# Side-chain replacements in a minibinder against a Chitinophaga ATP/GTP-binding protein

The target, an ATP/GTP-binding protein from an unclassified Chitinophaga: MGSALFKGLFYTTAPSGIAVVDVEKAAVIKQILIDSIGRLNDVAVDSRGVVYVSDTRTGKVYRVENEKAILYLENMSGANGLLTVNDDLYVITTNTLYKVNANKKVTKVADGFENGLDGIVMVSPNEFIVSNYTGILYYVKADGSKEVLLDTRADRLMANDISYDSKTKTLYVPVFNRNRIIAYQVK

The starting minibinder, 68 residues long: MRLSAREFRISIRPTPREGNRRFADVEVENENEDDDEEPPREHLLKLVYLFLQFFGFYGFFPRIRRVR

Modelled complex:
Amino acid sequence: MGSALFKGLFYTTAPSGIAVVDVEKAAVIKQILIDSIGRLNDVAVDSRGVVYVSDTRTGKVYRVENEKAILYLENMSGANGLLTVNDDLYVITTNTLYKVNANKKVTKVADGFENGLDGIVMVSPNEFIVSNYTGILYYVKADGSKEVLLDTRADRLMANDISYDSKTKTLYVPVFNRNRIIAYQVK
Amino acid sequence: MRLSAREFRISIRPTPREGNRRFADVEVENENEDDDEEPPREHLLKLVYLFLQFFGFYGFFPRIRRVR
């Protein structure tokens, strides 16, 4: 359950792989099939148009090459949120954030989170907000430090995938169980 | 960090099939009395697709309408 927009195309998860949607035509123009799907979750696209997709059940991350999904990473237990930053890929797992460089070197950025990590955005160079679907937002730095910005679990406000607008410094949180988008101003 | 919050209500109505395409009418209501800022179109489109996926409306194309 995720999508990424690149030059008028939406890349989104579908039951059999990745659907490519032309926004202006309102049409699926292509599908990229994945043979051994567990549970596809998030999609990220980098500045060159390279598409990545995570599979939460299998712990695999795929990279799209020549319109085919190629296994890129494995052993990413509970792989969920993906974020591309230049040539790096940040990968959210059940309770750990990893960074993967262009040579596929995997390093741990931060750990010790409650299980259920979902989304990730960059709010400044080397500074991120990470969500837990149960209703936690974390502020995370590349040095591995983290703090809880908001905990809405007592109010049962979910916090799944998230989106960030750097021009207005606004974090958008879809709260699916309340049919709301909540917009938070980030300092 | 001091967070101030604005809320936008999402209403989804799947509509009958139009040929080979499926549409959902999506209303995005600004519930903030004195704040005219709206989510930019590109972010709103992504967020609305997340709602469609969460509720199982795969293959639906959103027709988004802003409501005050």

The binder's first strand paired with target residues N179 to Q185. Its helix lay across a largely hydrophobic surface that included target F10, Y172, P174 and F176, while its third strand reached target V21, A26 and A27.

Nothing was measured: every structure and every effect on binding was computed. Each step was built on and compared with the template, the best design up to that point.

## Step 1: F61L

The replacement modeled here was F61L, and it appeared to leave binding about the same. In the binder's third strand, F61 had rested against target V21, A26 and A27, which the smaller leucine only grazed. A snug fit there seemed dispensable. The template kept F61.

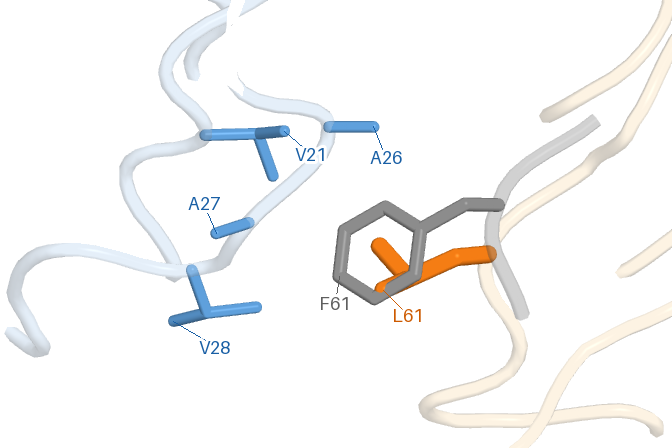
F61L, with the old side chain in gray, the new one in orange, and target V21, A26, A27 and V28 in blue. In every panel, a dashed line is a polar contact in that particular model; the discussion ignores those that don't recur across predictions.

## Step 2: F61Y

With F61Y, predicted binding held. Tyrosine, which adds a hydroxyl to the ring, stayed against target V21 and A26 but lost A27. This small nonpolar patch apparently accepted a more polar ring without rewarding it, and the template stood.

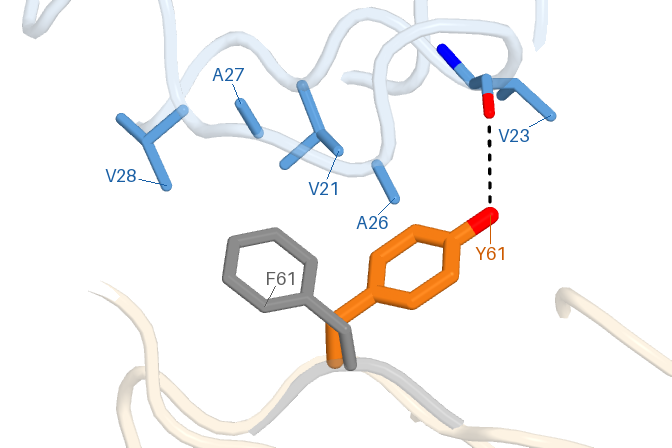
F61Y beside target V21, V23, A26, A27 and V28.

## Step 3: F8K/F61Y

The F8K/F61Y variant's predicted affinity decreased sharply. In the first strand, K8 preserved the backbone hydrogen bond from F8 to target I181, while Y61 retained only target A26. Since F61Y alone had been tolerated, suspicion fell on the lysine, although its contacts did not explain the loss. Neither replacement was kept.

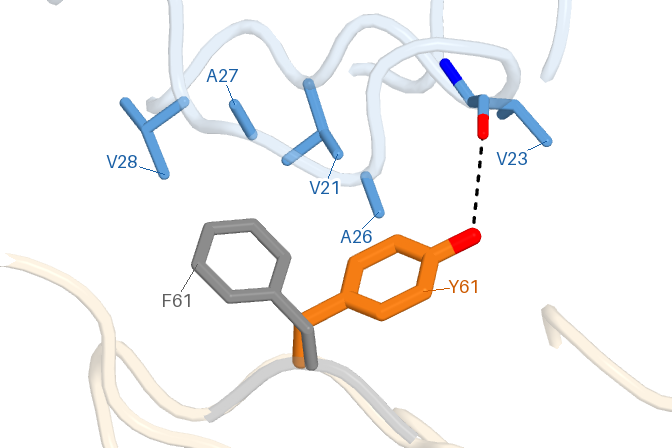
F61Y near target V21, V23, A26, A27 and V28.

## Step 4: L45M/F61M

The binder was changed by L45M/F61M, with no net effect on computed binding. Helix residue L45 had nestled against target F10 and V23, which M45 merely brushed. M61 held target V21 and A26 but not A27. Flexible, nonpolar methionines seemed adequate substitutes, and the template was unchanged.

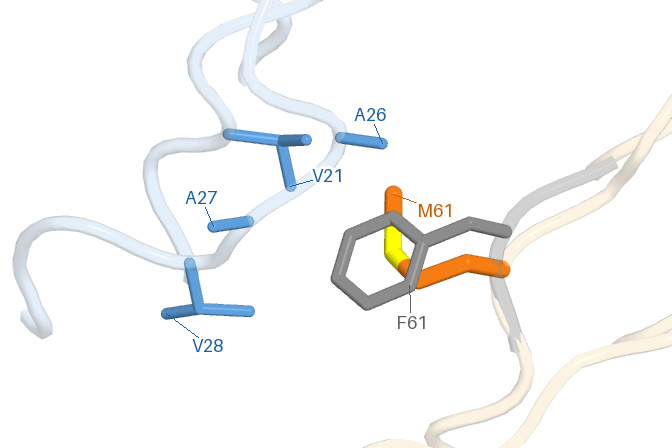
F61M with target V21, A26, A27 and V28.

## Step 5: A5W/Q53W

Consider A5W/Q53W, which made little difference to predicted binding. In the first strand, W5 reached target I182 in addition to Y184. In the helix, W53 stayed against target M1 but gave up the glutamine's hydrogen bonds to target G2, T12 and T13. Gains and losses may have canceled, and the pair was set aside.

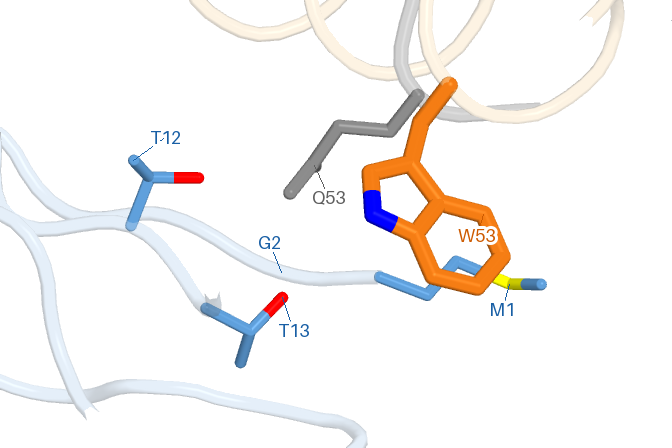
Q53W beside target M1, G2, T12 and T13.

## Step 6: L47M

When L47M was modeled, it appeared to enhance binding. Helix residue L47 had sat against target Y172, P174 and I181. Methionine kept these partners and added target I162 and S163, suggesting that its longer, unbranched chain filled the space better. Nearby, binder K46 gained a salt bridge to target D161, while binder F51 lost touch with target I181. This variant became the template.

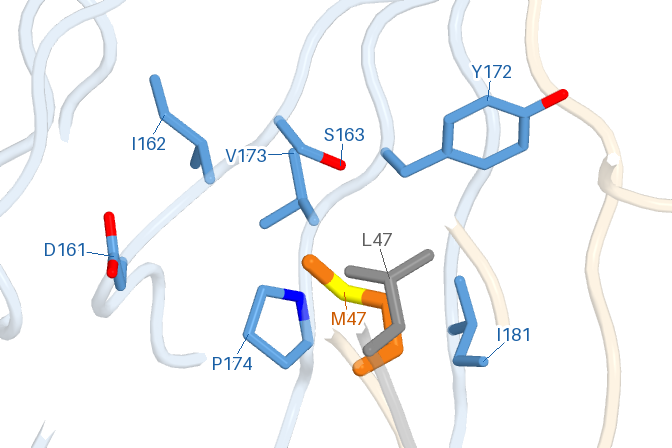
L47M among target D161, I162, S163, Y172, P174 and I181.

## Step 7: F55T/F61D

With F55T/F61D, predicted binding worsened. Helix residue F55 had skimmed target F176 and N179, whereas threonine made no lasting contact. D61 lost target V21 and only grazed A26, A27 and V28. A carboxylate probably suited that nonpolar patch poorly, but neither replacement was tested alone. Both were dropped.

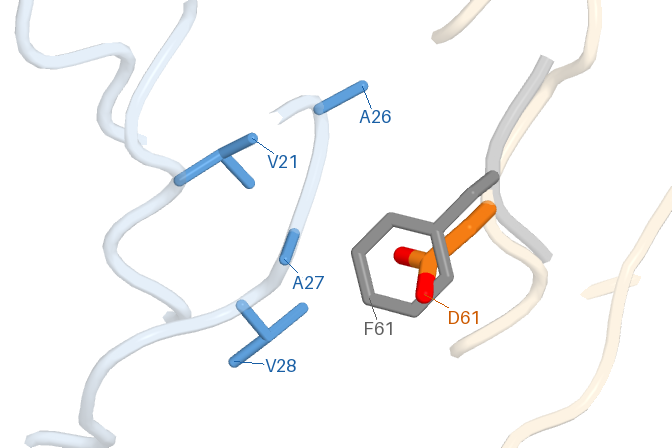
F61D near target V21, A26, A27 and V28.

## Step 8: Q53S

The Q53S variant's computed affinity was maintained. The shorter serine still touched target M1 but lacked the glutamine's hydrogen bonds to target T12 and the T13 backbone. Together with step 5, this suggested that those bonds added little, perhaps because water could satisfy the same groups. The template kept Q53.

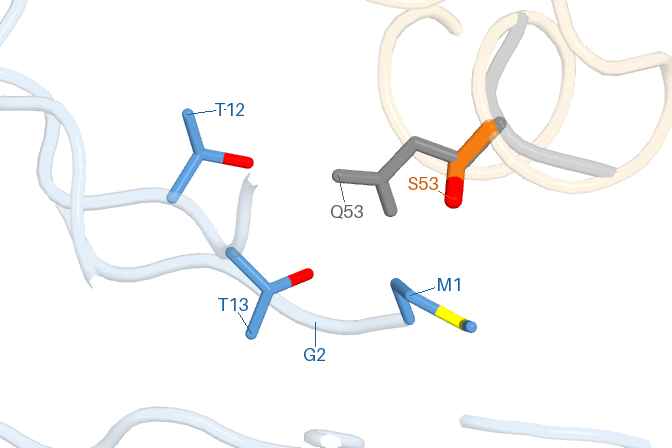
Q53S with target M1, G2, T12 and T13.

## Step 9: F8Y

The binder received F8Y, and no appreciable change in predicted binding followed. The backbone hydrogen bond to target I181 persisted, as it had with lysine, so it could not account for the contrast with step 3. An aromatic ring here may instead have supported the binder's own fold. F8 remained in the template.

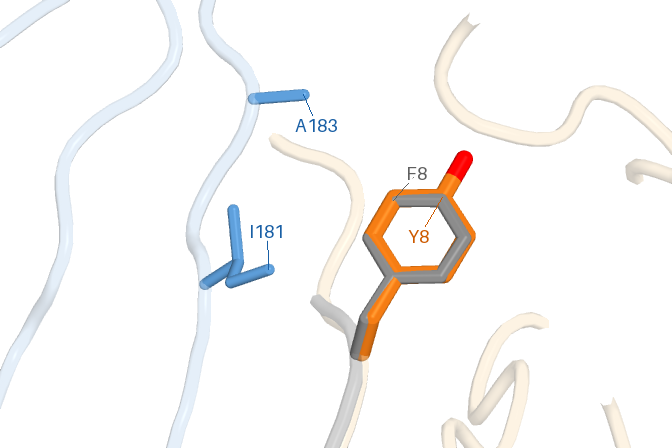
F8Y beside target I181 and A183.

## Step 10: S4R/A5V

Take S4R/A5V, which was predicted to help binding. R4 kept the serine's backbone pairing with target Q185, added a further hydrogen bond to it, and lay against target Q185 and K187 despite the lysine's like charge. V5 touched target Y184, as alanine had, and binder R6 gained a hydrogen bond to target Q185.

Arginine's reach and valine's preference for β-strands could both have contributed. The pair joined L47M in the template.

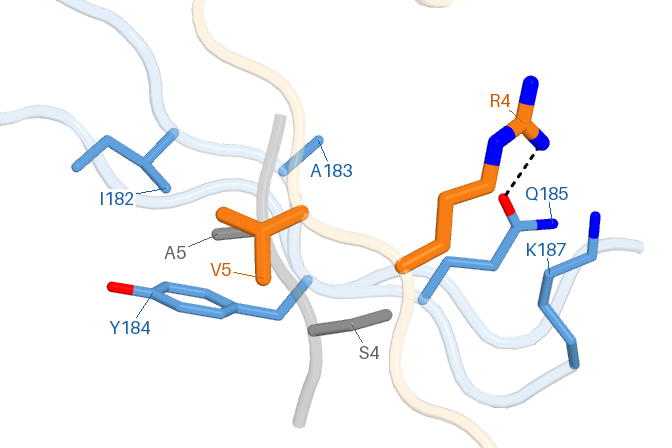
S4R/A5V alongside target I182, A183, Y184, Q185 and K187.

## Step 11: R9D/F51V

Modeled together, R9D/F51V appeared to impair binding severely. First-strand R9 had lain against target R180, but aspartate hardly reached it. Helix residue F51 had spanned target P174, V175, F176, N179 and R180, of which valine retained only F176. Losing the broad ring was plausibly costly, though R9D may have shared the blame. The template stayed as it was.

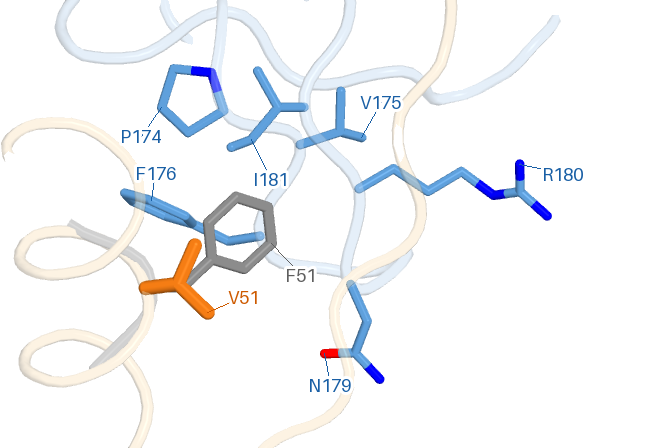
F51V among target P174, V175, F176, N179, R180 and I181.

## Step 12: R9E

For R9E, the computed result was weaker binding. Glutamate stayed against target R180 and turned a like-charge pairing into a salt bridge. However, binder E31 lost its own bridge to R180, and binder R6 lost its hydrogen bond to target Q185. With binder E7 and E31 already serving that arginine, another acid may simply have competed for it. R9 was retained.

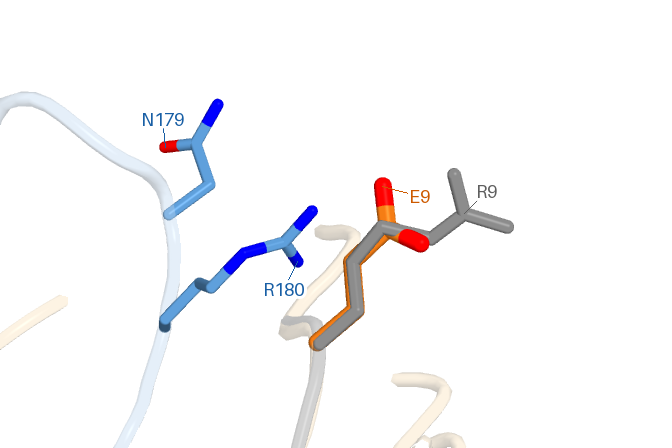
R9E beside target N179 and R180.

## Step 13: F54Q/F61L

The F54Q/F61L variant's predicted affinity decreased. Helix residue F54 had covered target M1, M158 and F176, whereas glutamine met only F176. L61 touched target A26 and A27 but not V21. Because F61L had been neutral on an earlier template, reduced hydrophobic contact at position 54 was the likelier cause. The pair was discarded.

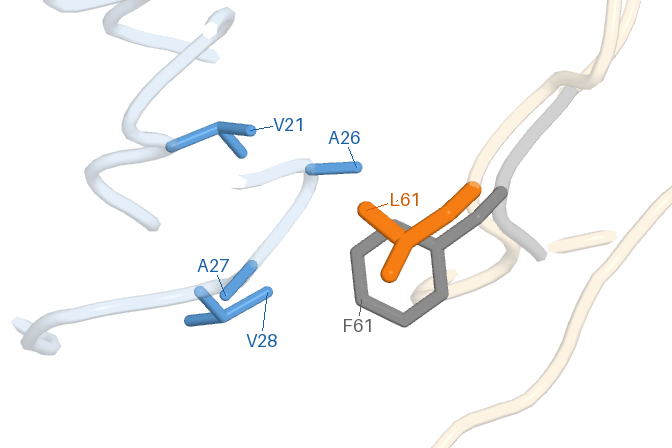
F61L with target V21, A26, A27 and V28.

## Step 14: E31K/P40E

The binder's loops were changed by E31K/P40E, and modeled binding suffered. K31 forfeited the salt bridge to target R180 and found no stable partner. P40 had leaned on target Y172, whereas glutamate only brushed the acidic target D165. Either mismatched charge, or the loss of proline's rigidity, could have mattered. Neither replacement was carried forward.

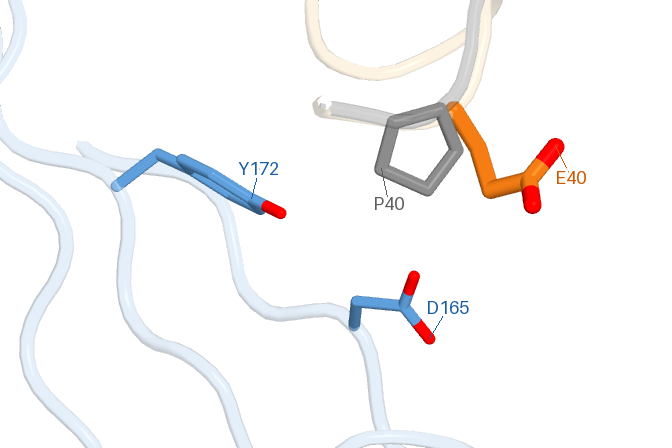
P40E near target D165 and Y172.

## Step 15: L3R/Y49Q

Now consider L3R/Y49Q, which was predicted to hurt binding greatly. First-strand L3 had fitted against target Y184, Q185 and V186. Arginine held none of them, and neighboring binder R2 lost its backbone pairing with target K187. In the helix, Q49 kept the tyrosine's contact with target F10 and added a hydrogen bond to target T12. The pattern suggested a loosened strand end, though the two effects were not separated. The template was unchanged.

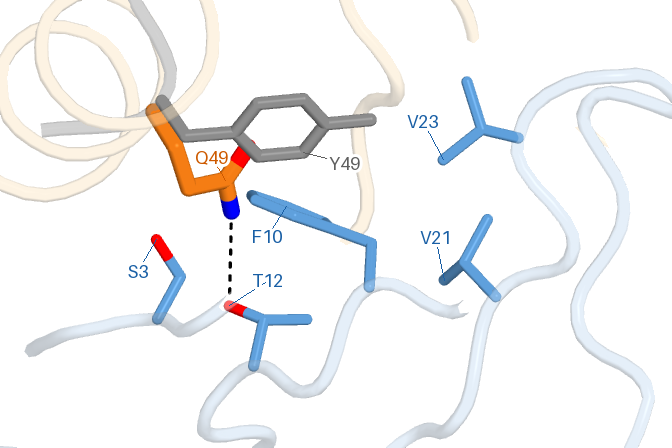
Y49Q among target S3, F10, T12, V21 and V23.

## The resulting design

The best design carried S4R/A5V/L47M. It was predicted to bind far better than the starting binder, and its interface was modeled with confidence.

Its sequence: MRLRVREFRISIRPTPREGNRRFADVEVENENEDDDEEPPREHLLKMVYLFLQFFGFYGFFPRIRRVR

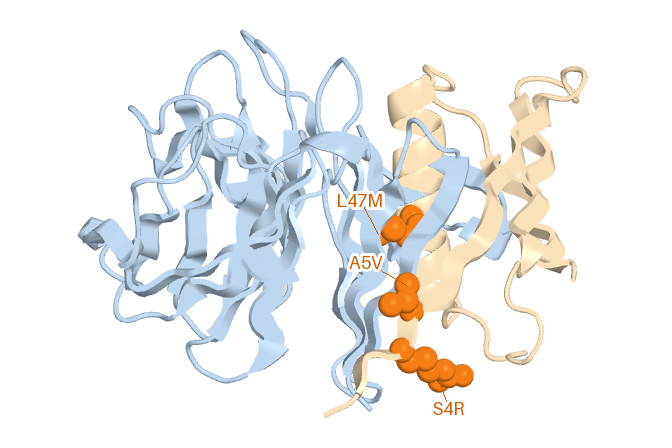
The whole complex, with the target in pale blue, the binder in pale orange and the S4R/A5V/L47M side chains as orange spheres.

## What this target wants from a binder

The predictions favored a strand paired along target N179 to K187, with R4 and V5 together and probably a hydrophobic residue at binder position 3 and an aromatic one at 8. In the helix, they favored methionine at 47, reaching target I162 and S163, and apparently large rings at 51 and 54 around target F176. Target R180 was best served by binder E7 and E31, with R9 alongside.

Binder position 53 tolerated small and large side chains, and position 61 accepted leucine, methionine or tyrosine without benefit. The predictions disfavored an acid at 9, even when it formed a salt bridge. On the less direct evidence of paired replacements, they also argued against charges at 3, 8, 40 and 61, charge reversal at 31, and smaller or more polar side chains at 51 and 54.